The target is the sulfur relay protein TusB from Pseudomonadota.

Target sequence: MLHLLSQLPLQAAVIERIGSGDDVVLMDGAVCAALAGHSGNDLLRQLLTQSCKVYALQEMLLVHGVELQRLLAGVESVDYTGLVELTVRNPVIHSWC

Starting minibinder sequence: SSPKEQFDALMDEISRKYPDISPLILATLRGMFNAYMAKREKSPLSDDQLISILRRMLESEFQ

Every structure, gain, loss and neutral result described here is computed rather than measured.

## Step 1: M32I and R56A

Problem: What happens when the starting binder receives both M32I in helix 2 and R56A in helix 3?

Solution: The pair is expected to reduce affinity greatly. In the starting design, M32 rests against target L83 and V84, while R56 hydrogen-bonds to the target backbone at T87, N90 and P91. The variant cannot be placed reliably on TusB, and this step alone cannot divide the blame. The starting design remains the baseline.

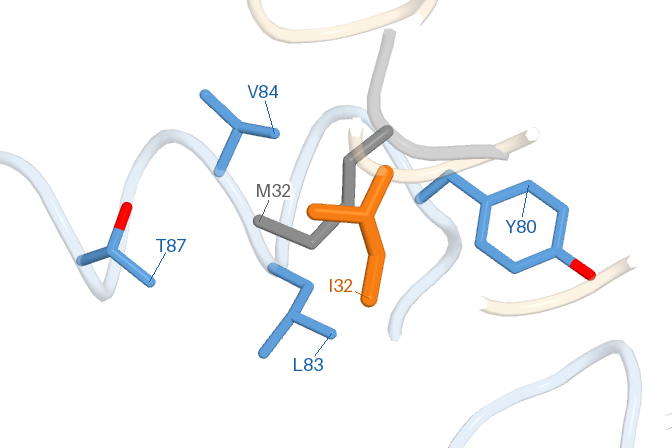
M32I is shown with the old side chain in gray, the new one in orange, and target Y80, L83, V84 and T87 in blue. Here and below, any dashes link polar atoms that lie close in one sampled model; the text goes by what most predictions agree on, which may be fewer bonds.

## Step 2: A35D

Problem: How does the binder fare with A35D, which puts a carboxylate on helix 2?

Solution: The change is computed to be unfavorable and is dropped. Like alanine, D35 lies against target Y80, and it adds hydrogen bonds to target T81, including its backbone. Binder M32 also gains contact with Y80, and binder K39 bonds to T81. The cost of stripping water from a charged group may outweigh these additions.

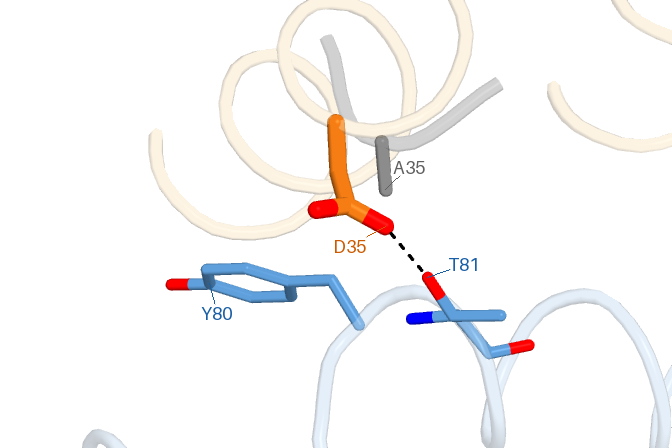
A35D is shown beside target Y80 and T81.

## Step 3: R56A

Problem: What does R56A in helix 3 do on its own?

Solution: This variant is far inferior by the score, so R56 stays. Alanine cannot replace arginine's bonds to the backbone of target T87, N90 and P91, and the binder shifts. Its S22 and I25 now meet target D28 and its L24 meets V63, while its L50 and S60 leave V84 and I93, respectively. The arginine appears to hold the binder in register.

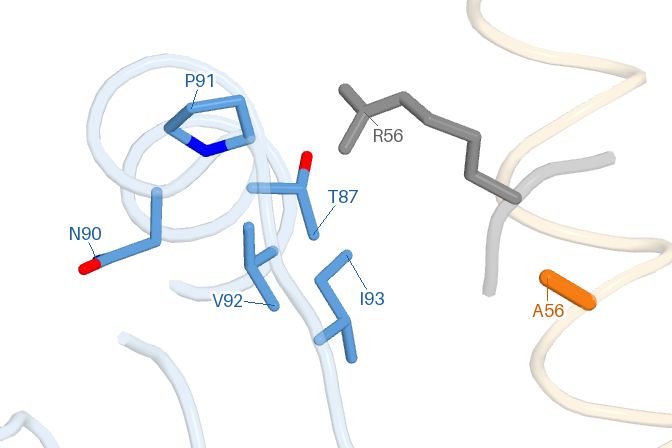
R56A is shown with target T87, N90, P91, V92 and I93.

## Step 4: I53A

Problem: I53A trims a helix 3 side chain to a methyl group. What follows?

Solution: The change is expected to enhance affinity and enters the baseline. Both residues contact target T87. Alanine may fit this spot with less crowding, and it generally suits a helix better than β-branched isoleucine.

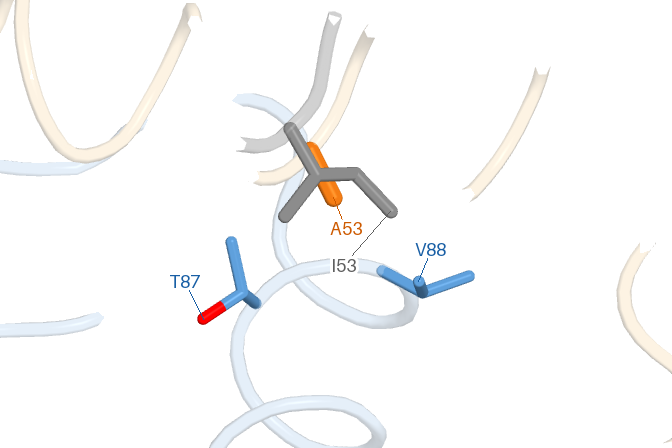
I53A is shown near target T87 and V88.

## Step 5: E61D

Problem: Does it matter if E61D shortens an acidic side chain in the binder's terminal loop?

Solution: The calculation disfavors it, and E61 is retained. Either residue hydrogen-bonds to target S95, so the contacts do not explain the difference.

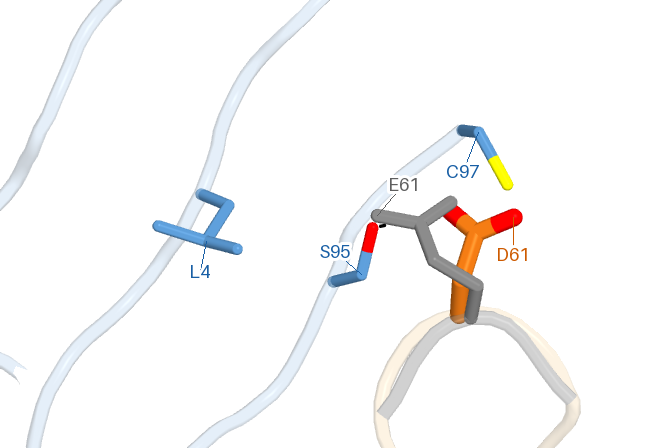
E61D is shown with target L4, S95 and C97.

## Step 6: L50R

Problem: What is the effect of L50R, which brings a positive charge to helix 3?

Solution: It is computed to be strongly unfavorable, and the baseline stands. L50 makes a nonpolar contact with target V84, whereas the arginine variant has no dependable binding arrangement. A long, charged side chain is probably a poor partner for that valine.

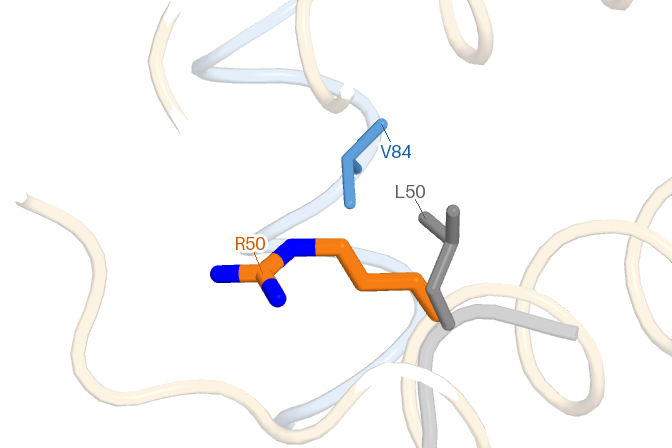
L50R is shown beside target V84.

## Step 7: I25M

Problem: How does I25M in helix 2 compare with the baseline?

Solution: It is superior by the score and is carried forward with I53A. Neither side chain touches the target consistently. Elsewhere, binder L24 gains contact with target M27, and binder E61 loses its bond to target S95. Any benefit seems indirect.

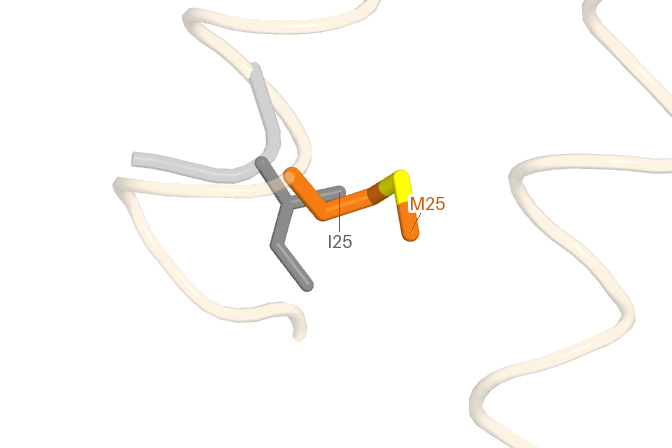
I25M is shown with no target residue close enough to draw.

## Step 8: M32Y

Problem: M32Y places a phenol ring on helix 2. How does the design respond?

Solution: The change is expected to reduce affinity sharply and is discarded. Methionine nestles against target L83 and V84, but tyrosine leaves the binder's placement uncertain. A rigid ring may not fit where a flexible chain does.

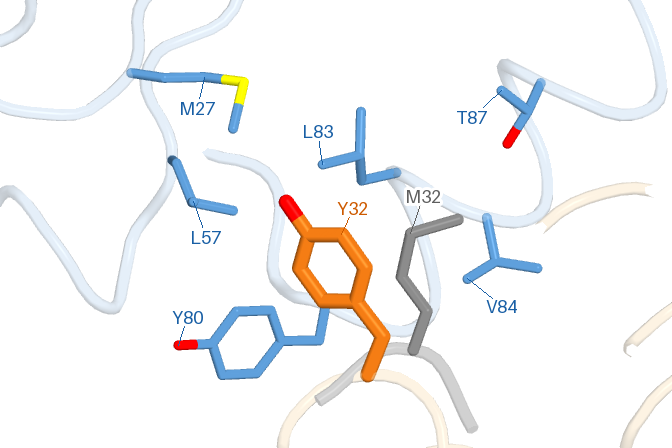
M32Y is shown among target M27, L57, Y80, L83, V84 and T87.

## Step 9: M32Y and L45I

Problem: What if M32Y is paired with L45I, in the loop between helices 2 and 3?

Solution: The calculation strongly disfavors the pair, and neither change is kept. In the baseline, M32 meets target L83 and V84, and L45 meets V88; the variant yields no reliable complex. M32Y alone behaves similarly, so little can be inferred about L45I.

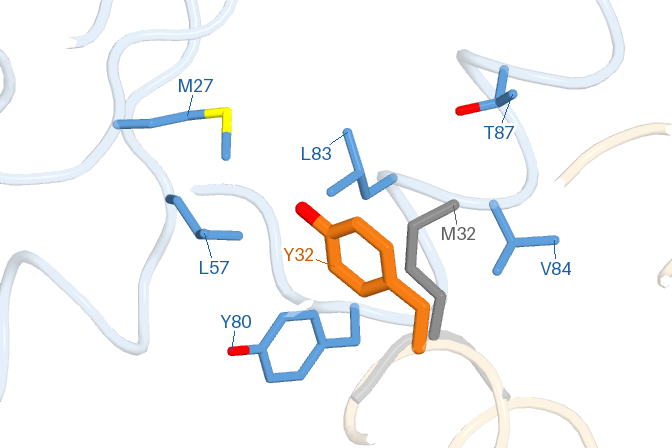
M32Y is shown with the variant laid onto the earlier design's pose, near target M27, L57, Y80, L83, V84 and T87.

## Step 10: M32F

Problem: How does M32F, an aromatic ring without the hydroxyl, fare at the same helix 2 position?

Solution: It is far inferior by the score, so methionine remains. Again no trustworthy arrangement replaces the one with M32 against target L83 and V84. This points to the ring's bulk or rigidity, more than tyrosine's hydroxyl, as the likely difficulty.

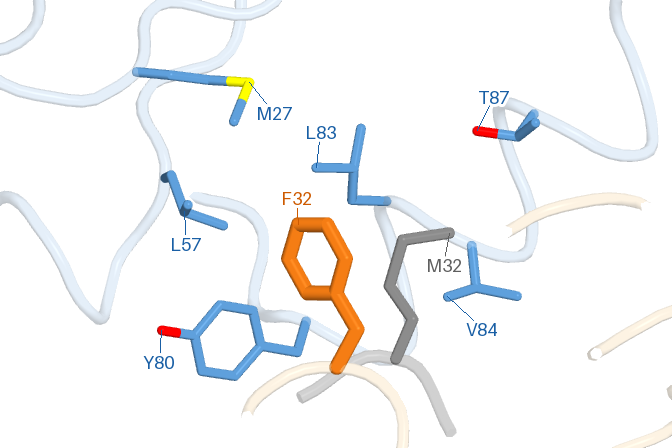
M32F is shown among target M27, L57, Y80, L83, V84 and T87.

## Step 11: R56H

Problem: What results from R56H, which puts a shorter polar side chain on helix 3?

Solution: The change is computed to be highly unfavorable and is rejected. Baseline R56 bonds to the backbone of target T87 and N90 and leans on T87 and P91. Histidine instead bonds to the P91 backbone and touches P91 and I93, while other contacts rearrange. As with alanine, the loss of arginine's reach and hydrogen-bond donors probably matters.

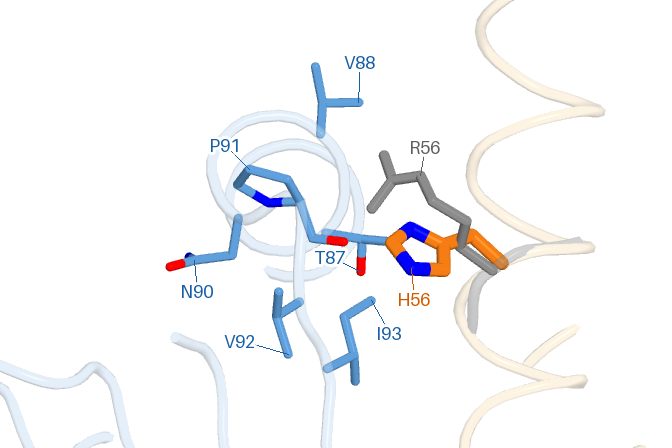
R56H is shown with target T87, V88, N90, P91, V92 and I93.

## Step 12: L24S and L45I

Problem: What comes of combining L24S in helix 2 with the loop change L45I?

Solution: Together they are expected to enhance affinity, and both join the baseline. S24 trades leucine's packing against target M27 and D28 for a hydrogen bond to D28, a natural partner for a hydroxyl. I45 keeps the contact with target V88 and adds E85. Binder A53 also reaches V88, and binder M57 reaches M27. Neither change can be credited alone.

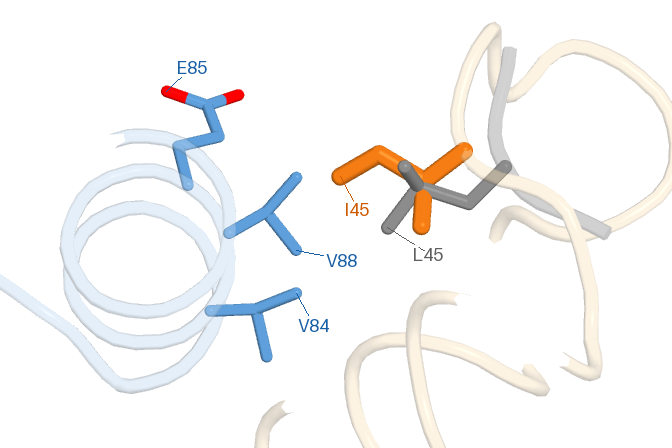
L45I is shown with target V84, E85 and V88.

## Step 13: K39R

Problem: K39R exchanges one basic residue for another in helix 2. What is the outcome?

Solution: The effect is computed to be about neutral, and K39 stays. Lysine only grazes target T81, whereas arginine lies against it and forms a hydrogen bond. That bond may be worth little more than the bonds to water it replaces.

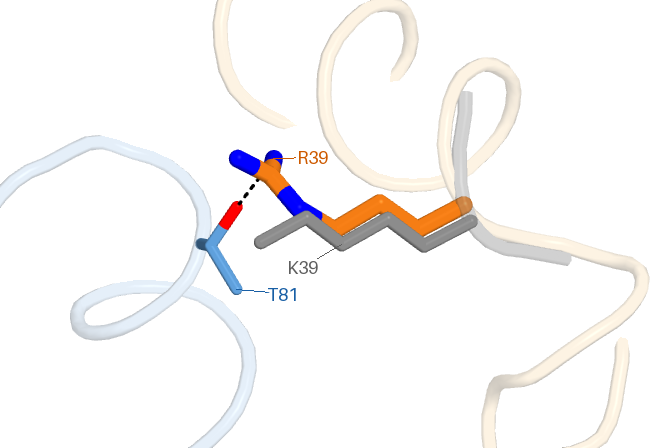
K39R is shown beside target T81.

## Step 14: M57L

Problem: How does the branched side chain of M57L fare in helix 3?

Solution: The variant is roughly equivalent by the score and is not adopted. M57 contacts target L4, M27 and T87; leucine keeps L4 and T87 and exchanges M27 for I93. This largely nonpolar patch seems to accept either medium-sized side chain.

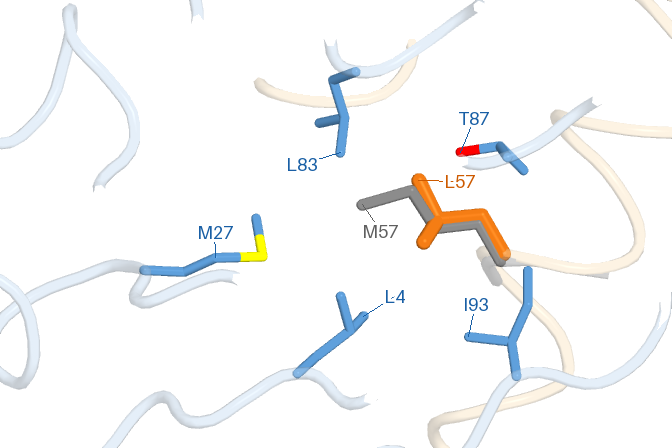
M57L is shown among target L4, M27, L83, T87 and I93.

## Step 15: E41A

Problem: What happens when E41A removes a negative charge from helix 2?

Solution: Affinity is expected to stay about the same, and the baseline keeps E41. Neither residue has a lasting contact with the target, which is consistent with the neutral result.

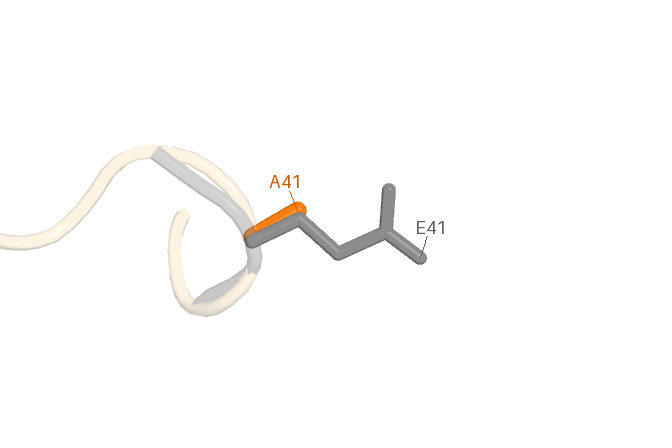
E41A is shown with no target residue near enough to draw.

## Step 16: K39H and M57W

Problem: How does the design fare with K39H in helix 2 and M57W in helix 3?

Solution: The pair is heavily disfavored by the calculation and is set aside. H39, like lysine, only brushes target T81. W57 retains target L4, M27 and T87 and adds L2, L83 and I93, but binder R56 loses its bond to the target N90 backbone. The bulky indole may disturb that neighboring anchor, although the two changes are not tested separately.

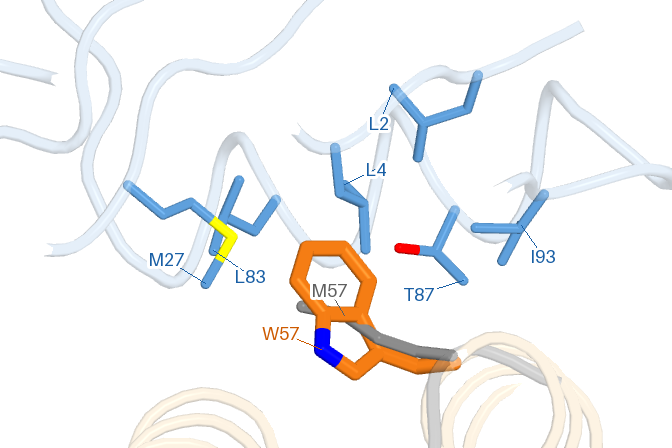
M57W is shown among target L2, L4, M27, L83, T87 and I93.

## Step 17: L29A

Problem: L29A shrinks a nonpolar side chain in helix 2. What does that do?

Solution: The change is computed to be favorable and is kept. Neither residue steadily contacts the target, but binder M32 gains target Y80 while binder M57 loses target M27. A small adjustment in the binder's own packing is possible, though the contacts do not settle the cause.

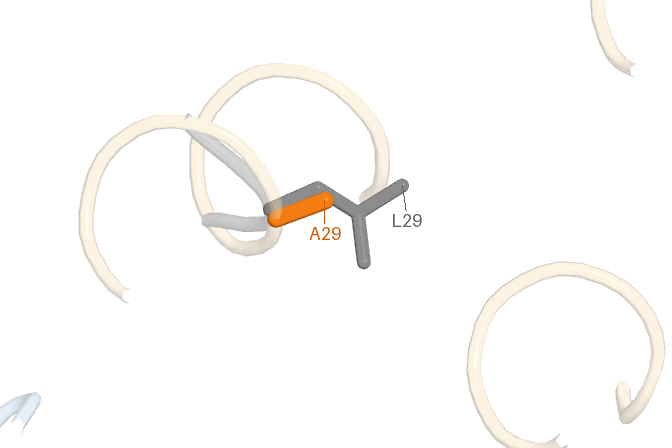
L29A is shown with no target residue within drawing range.

## The resulting design

The best design carries L24S, I25M, L29A, L45I and I53A. It is far superior to the start by the score, and its interface is predicted with confidence.

Final sequence: SSPKEQFDALMDEISRKYPDISPSMLATARGMFNAYMAKREKSPISDDQLISALRRMLESEFQ

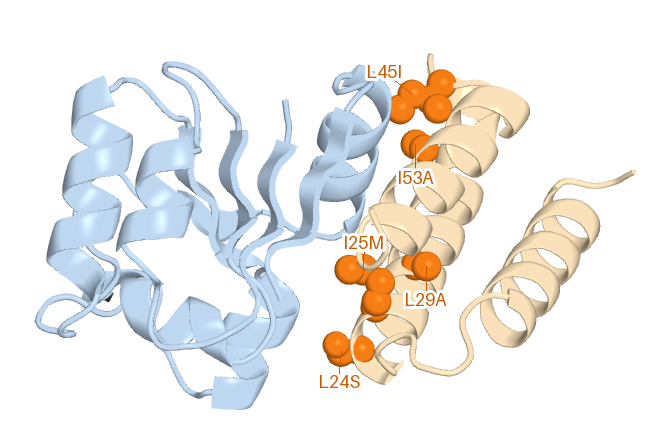
The whole final complex is shown with the target in pale blue, the binder in pale orange, and side chains that differ from the start as orange spheres.

## What TusB wants from a binder

The predictions favor arginine at binder position 56, bonding to the target backbone at T87 and N90, and flexible methionine at 32, against target Y80, L83, V84 and T87. Nearby they favor leucine at 50 against target V84, alanine at 35 against Y80, and alanine at 53 against T87 and V88. Methionine or leucine serves at 57.

Binder S24, bonded to target D28, and binder I45, against target E85 and V88, are favored as a pair. Binder T28 and S60 complete the interface, the first at target M27 and the second at I93 and H94, but neither is varied. Binder M25 and A29 are favored without steady target contacts of their own.

The calculations argue against aromatic rings at 32, alanine or histidine at 56, arginine at 50, aspartate at 35 or 61, and W57 combined with H39. Added contacts alone do not ensure better predicted affinity, especially when they come at the expense of R56's bonds to the target backbone.